Engineer: The target is a DNA repair protein from Neisseriaceae, with the sequence: MNDLLSYKGYEGTVQYSKEDDCLHGRVLHIRSVLGYGGETLAEVKAMFEQAVDEYLVMCAEEGISPEKPYKGSLNVRLGAELHRQAAAMAARQHTSLNDLIVQAVERQVRETLPA

The starting minibinder is: MSYRLEKEGNNVAVIITHKGREYRFIFEGDELVAQSKISNPSDERYLMKFLRAIMPTIEEYRKINLQ

Backbone model:
Amino acid sequence: MNDLLSYKGYEGTVQYSKEDDCLHGRVLHIRSVLGYGGETLAEVKAMFEQAVDEYLVMCAEEGISPEKPYKGSLNVRLGAELHRQAAAMAARQHTSLNDLIVQAVERQVRETLPA
Amino acid sequence: MSYRLEKEGNNVAVIITHKGREYRFIFEGDELVAQSKISNPSDERYLMKFLRAIMPTIEEYRKINLQ
């Protein structure tokens, strides 16, 4: 498992390019492509944090809401068959499809976290 | 250094900030077709090396956002 950089609610990758002997990465979970690089991990971390800060400043100056990787809301595509099955199960349990999905994700996350 | 990607017509613009200066590189497909002037040879070598390292990201952006 590769560790991720974290800053102000954003995460970023770190990769080593053997061919070019440099480190580089990008901010995750946003549609914009923001990246960074350097020759040391310290430099990469600093550049990641700078990239996030510059992005937030630009958003504020332009009156744009910054993209946030974790709003607690997302679109998923279950496919027709799974969607139908999940809706039927939610109905049987007298709960919403949303709540069924939340419960399933919570269980899966809980089952993996202690490791 | 830091960078961002933008569309420029049917090309990808790579905007890199290095040592407080901003450099712009324009890719048509995988070909670098325009670039900012880079006065320092050491900076030029490093910037070109970095562009090669991030080429997969540039290609992905093109495929998602351009034809």
């Amino acid at each position: 498992m590769n560790d991720l950089l974290s800053y102000k609610g954003y995460e970023g990758t770190v990769q080593y390019s053997k061919e070019d002997d440099c480190l580089h990465g990008r901010v995750l979970h946003i549609r914009s492509v923001l990246g960074y690089g350097g020759e040391t991990l310290a430099e990469v971390k600093a550049m990641f944090e700078q990239a996030v800060d510059e992005y937030l400043v630009m958003c504020a100056e332009e009156g744009i809401s910054p993209e946030k990787p974790y709003k607690g809301s997302l679109n998923v595509r279950l496919g027709a068959e799974l969607h139908r099955q999940a809706a039927a199960m939610a109905a049987r349990q007298h709960t919403s499809l949303n709540d069924l999905i939340v419960q399933a994700v919570e269980r899966q996350v809980r089952e993996t976290l202690p490791a | 250094m830091s960078y961002r990607l933008e569309k420029e017509g049917n090309n990808v613009a790579v905007i890199i900030t290095h040592k407080g200066r901003e450099y712009r590189f324009i890719f048509e497909g995988d070909e670098l077709v325009a670039q900012s002037k880079i006065s320092n040879p050491s900076d030029e070598r490093y910037l070109m090396k970095f562009l090669r390292a991030i080429m997969p990201t540039i290609e992905e952006y093109r495929k998602i956002n351009l034809q």

Analyst: All structures and binding effects here are predicted rather than measured, and may be mistaken.

Engineer: How does the binder mutant S39→E compare in affinity with the starting template?

Analyst: S39 sits in a loop with no lasting target contact. The mutant's predicted affinity closely matches the template's. Glutamate finds no partner either, which probably explains why. The template stays.

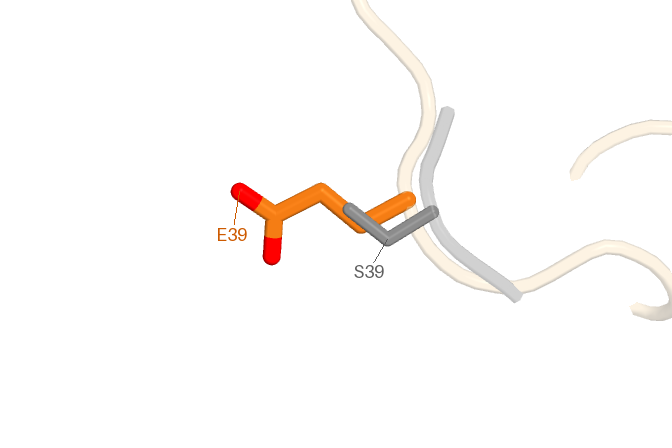
Binder mutation S39→E, with the old side chain gray and the new one orange; target residues, blue in close-ups, are too distant to appear. Throughout, dashed lines are the polar contacts of just the one model drawn; only those that persist from model to model count as bonds in the text.

Engineer: On the binder's helix, R52 forms a salt bridge with target D20, and E60 with target R26. Does R52→L with E60→R strengthen binding?

Analyst: No, predicted binding gets weaker, so neither is kept. Leucine only grazes target D20, and R60 has no stable partner. Losing two charge pairs is the likely cost, though their shares cannot be separated.

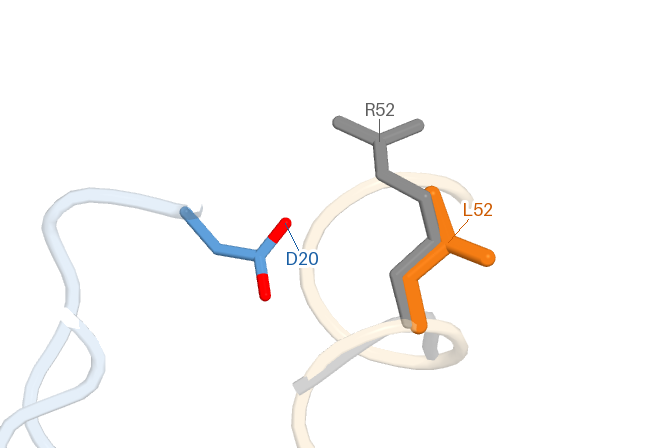
Binder mutation R52→L beside target D20.

Engineer: In that helix, K49 rests against target D20 and hydrogen-bonds to its backbone, while F50 covers target H24, Y36 and G37. Does K49→R with F50→V leave binding unchanged?

Analyst: No, predicted binding goes up, and this becomes the template. R49 keeps lysine's contacts and adds a salt bridge to target E39. V50 makes no lasting contact, but binder M1 now meets target Y36, and binder S2 reaches target A51 and E54. Arginine's branched head can serve several partners, and the smaller valine may let the first strand settle closer. Either could contribute.

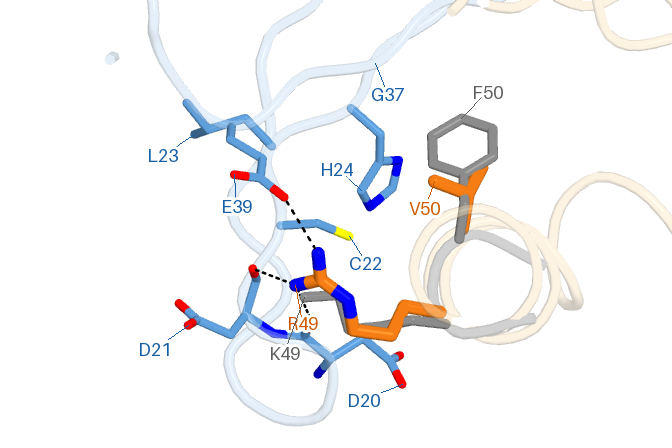
Binder mutations K49→R and F50→V near target D20, H24, G37 and E39.

Engineer: Further along the helix, A53 touches target D20 and hydrogen-bonds to it through its own backbone, while I54 grazes target H24. Is A53→V with I54→Y worse than the template?

Analyst: Yes, it is predicted to bind far worse and is dropped. No reliable bound arrangement emerges, so contacts cannot explain it. Two larger side chains may crowd this face of the helix.

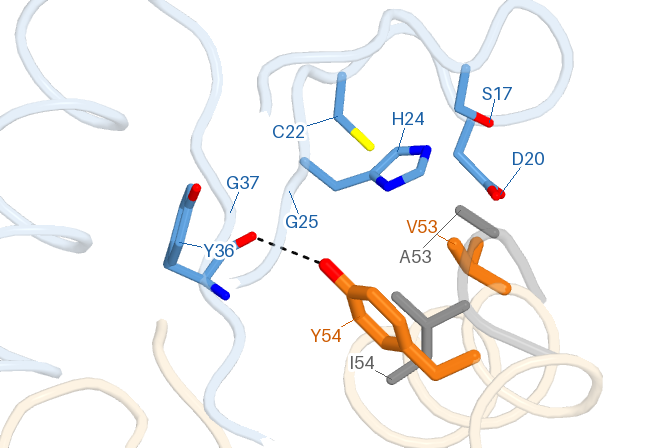
Binder mutations A53→V and I54→Y near target D20, C22 and H24.

Engineer: First-strand L5 lies against target V33 and pairs with its backbone; second-strand T17 brushes target Q50 and E54. Gain, loss or no change from L5→Y with T17→S?

Analyst: A large predicted loss, with no dependable placement on the target. The template stays. Tyrosine might be too bulky beside the paired backbones, but the serine could also matter.

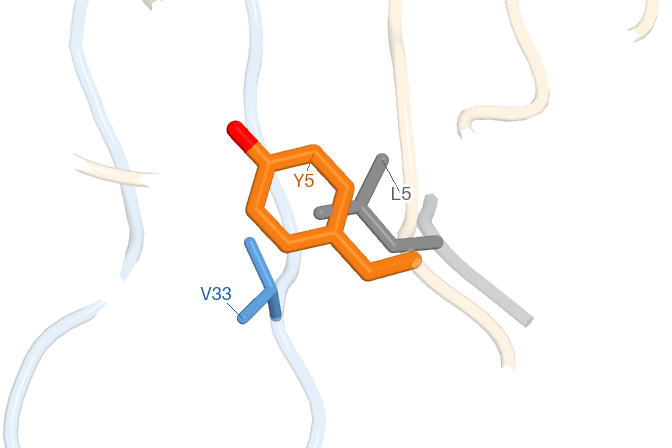
Binder mutation L5→Y beside target V33.

Engineer: Binder Y3 pairs with the backbone of target G35 and lies against target G35 and Y36, while R49 links target D20 and E39. Should Y3→V with R49→K bind worse than the template?

Analyst: Yes, it is expected to bind far worse, so both are discarded. Its position on the target is uncertain. Lysine is compatible with docking in the starting design, which casts suspicion on the lost aromatic ring without isolating it.

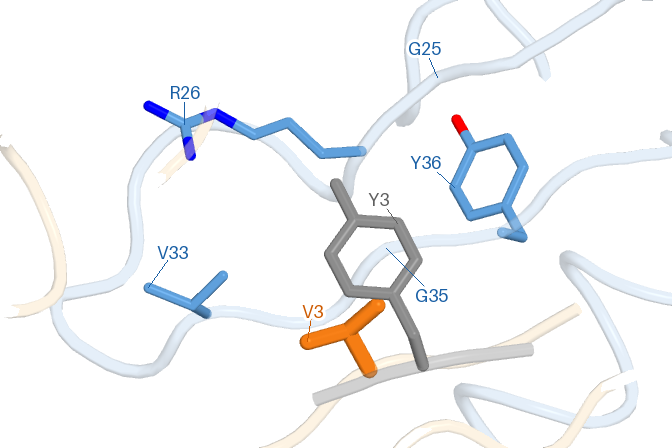
Binder mutation Y3→V near target V33, G35 and Y36.

Engineer: At those same positions, facing target G35 and Y36 and target D20 and E39, how does Y3→S with R49→Y compare?

Analyst: Its predicted binding falls far short of the template, which stays. No convincing complex forms. Serine offers little packing surface and tyrosine cannot make a salt bridge, so both sites plausibly suffer.

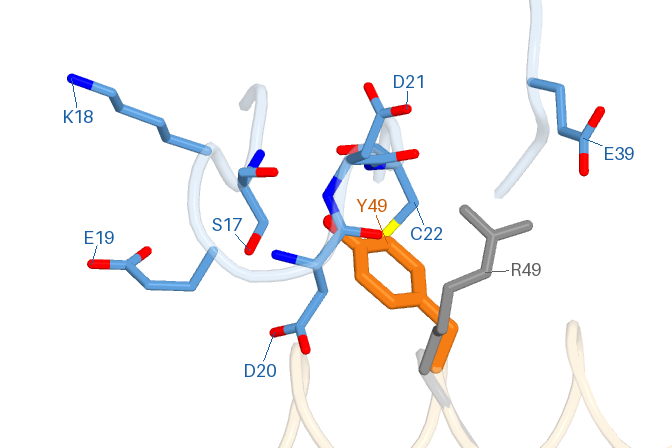
Binder mutation R49→Y, overlaid on the template's pose, near target D20, D21 and E39.

Engineer: Helix residue Y46 hydrogen-bonds to the backbone of target G37 and G38. Does Y46→F strengthen binding?

Analyst: Yes, it strengthens predicted binding, and F46 joins the template. The ring now lies against target G38 and E39. Binder M1, V50 and A53 also gain packing with target G37, C22 and H24, respectively. Only a hydroxyl is removed, suggesting that a snug fit is worth more here than its hydrogen bonds.

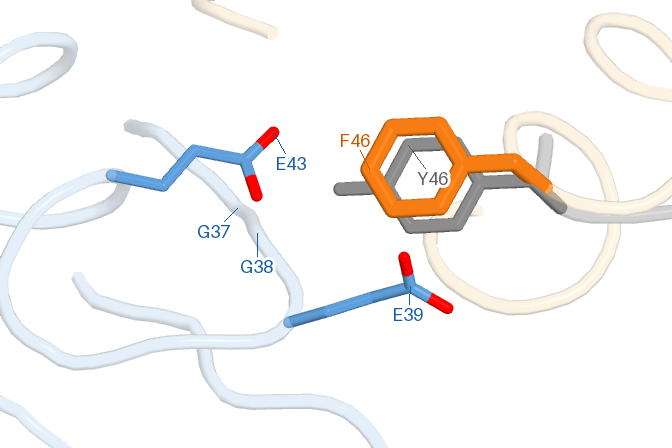
Binder mutation Y46→F near target G37, G38, E39 and E43.

Engineer: Binder T17 only skims target Q50 and E54. Does T17→R leave binding unchanged?

Analyst: Yes, essentially unchanged in the prediction, so T17 stays. Arginine contacts target E54 and forms a salt bridge, but immobilizing a long, well-hydrated side chain may cancel the benefit.

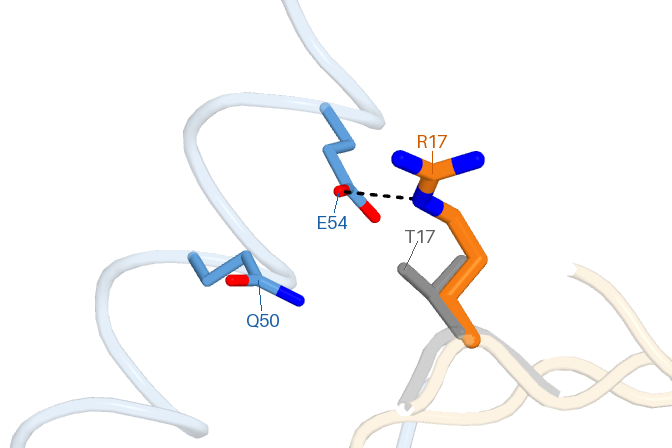
Binder mutation T17→R beside target Q50 and E54.

Engineer: First-strand R4 lightly touches target V33, L34 and M58, and R49 holds target D20 and E39. Is R4→K with R49→L worse than the template?

Analyst: Yes, computed binding is far worse, and neither is kept. The mutant cannot be placed reliably. Lysine preserves the charge at position 4, so putting leucine between acidic target residues is the likelier, though unproven, cause.

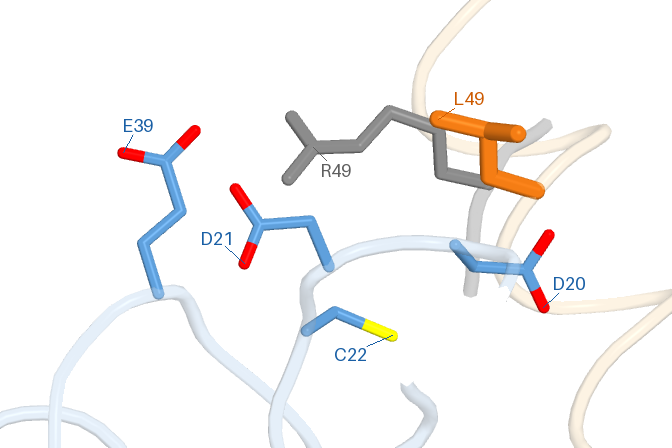
Binder mutation R49→L near target D20, D21, C22 and E39.

Engineer: Binder Y3 still lies along target G35 and Y36, with R49 between target D20 and E39. Gain, loss or no change from Y3→R with R49→F?

Analyst: A large predicted loss, leaving the template in place. There is no trustworthy complex to inspect, but the ring and the positive charge probably each suit their original site.

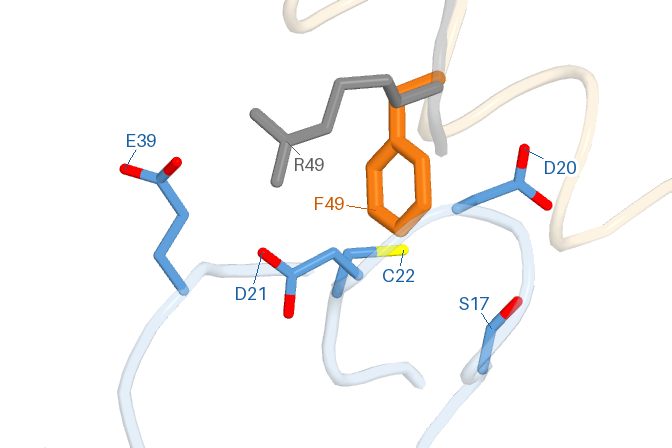
Binder mutation R49→F, overlaid on the template's pose, near target D20, D21 and E39.

Engineer: On the helix, V50 now touches target C22, while I64 has no regular partner. Should V50→F with I64→K bind worse?

Analyst: Yes, far worse by prediction, so both are dropped. F50 regains target H24, Y36 and G37, and K64 stays unengaged. However, binder M1 and Y3 lose their packing with target Y36, and S2 loses a hydrogen bond to target Q50. The large ring may gain its contacts at the first strand's expense.

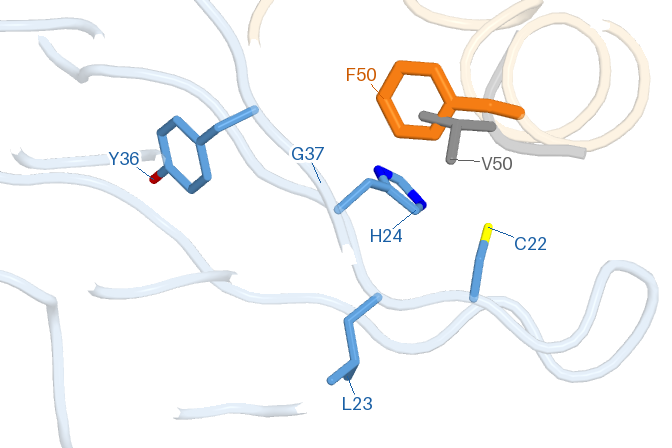
Binder mutation V50→F near target C22, H24, Y36 and G37.

Engineer: Binder F46 rests on target G38 and E39, and R52 pairs with target D20. How does F46→Y with R52→L compare with the template?

Analyst: It falls far short in modelled affinity and is set aside. Y46 barely reaches target G37 and G38, and L52 only grazes target D20. Binder V50 loses its packing with target C22, as do A53 and I54 with target H24. The helix appears less well seated, consistent with the earlier mutants at both positions.

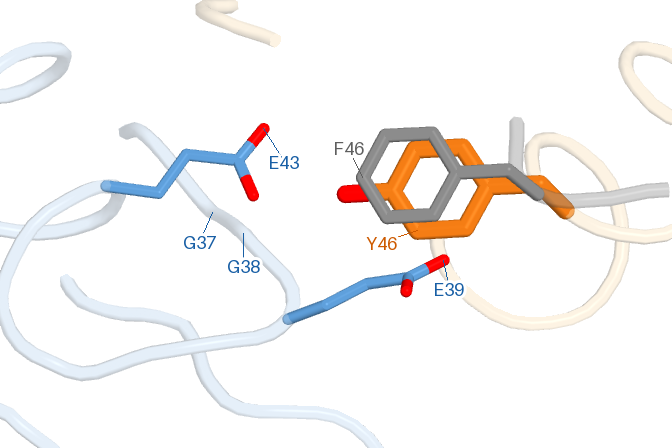
Binder mutation F46→Y near target G37, G38, E39 and E43.

Engineer: Neither third-strand E22 nor helix residue R62 consistently touches the target. Does E22→Q with R62→Y strengthen binding?

Analyst: Yes, predicted binding improves, and this becomes the template. Neither new residue engages the target, although binder T17 gains a hydrogen bond to target E54. The contacts do not explain how these mutations help; the effect may be indirect.

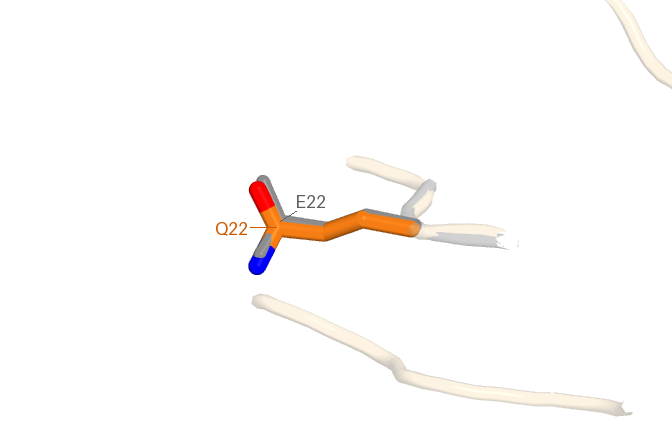
Binder mutation E22→Q, with no target residue near enough to be drawn.

Engineer: In this template's helix, S42 has no steady partner and V50 sits against target G37. Does S42→D with V50→F leave binding unchanged?

Analyst: No, predicted binding drops sharply, so the template stays. D42 makes no lasting contact. F50 again covers target H24, Y36 and G37, and R49 gains packing with target D20. But S2 loses its hold on target Q50, and T17 its hydrogen bond to target E54. Phenylalanine again seems to disturb the binder's strands, though aspartate may contribute.

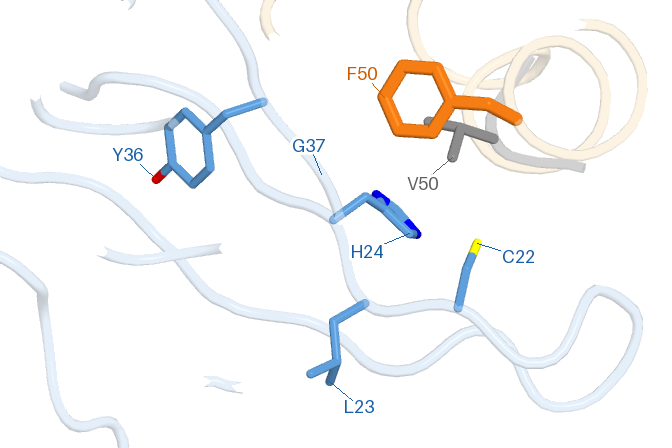
Binder mutation V50→F beside target H24, Y36 and G37.

Engineer: Binder M1 lies against target Y36 and G37, pairing with the latter's backbone, and I54 rests on target H24. Is M1→V with I54→Q worse than the template?

Analyst: Yes, it is predicted to bind far worse, and neither is kept. V1 retains target G37 but loses target Y36, while Q54 trades packing for a hydrogen bond to target R26. Binder S2, Y3 and F46 also lose packing. A new polar contact apparently cannot repay the lost surface fit.

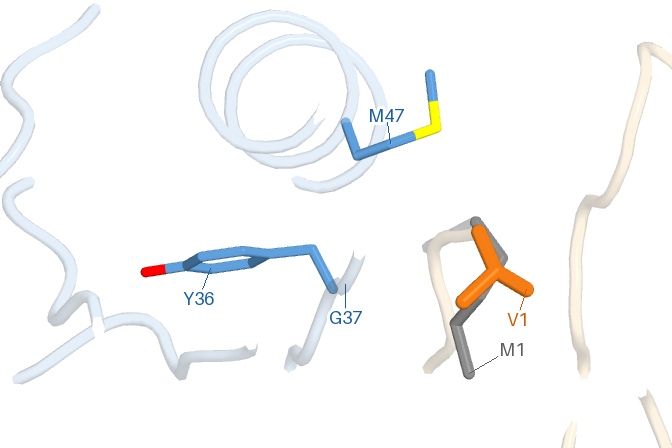
Binder mutation M1→V near target Y36, G37 and M47.

Engineer: Which design is best overall?

Analyst: The template carrying E22→Q, Y46→F, K49→R, F50→V and R62→Y. It is predicted to bind far better than the start, with a confidently modelled interface.

Its sequence is: MSYRLEKEGNNVAVIITHKGRQYRFIFEGDELVAQSKISNPSDERFLMRVLRAIMPTIEEYYKINLQ

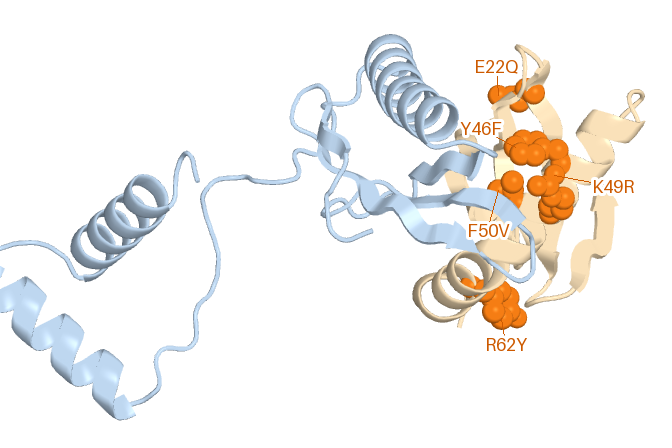
The final complex, with the target pale blue, the binder pale orange and side chains that differ from the start as orange spheres.

Engineer: What does this target want from a binder?

Analyst: The predictions favor a binder strand whose residues 1, 3 and 5 pair with the backbone of target G37, G35 and V33, with methionine, tyrosine and leucine supplying packing. Nearby, the small polar S2 and T17 hydrogen-bond to the target helix bearing Q50 and E54.

On the binder's helix, they favor phenylalanine over tyrosine at 46, the only gain traced to a single mutation. They also favor arginines at 49 and 52 for target E39 and D20, glutamate at 60 for target R26, and modest nonpolar side chains at 50, 53 and 54 around target H24 and G37.

They disfavor phenylalanine at 50, added bulk at 53 and 54, replacing the strand's packing residues, and removing the helix's salt bridges. Those warnings all come from paired mutations, so each position's share remains an inference.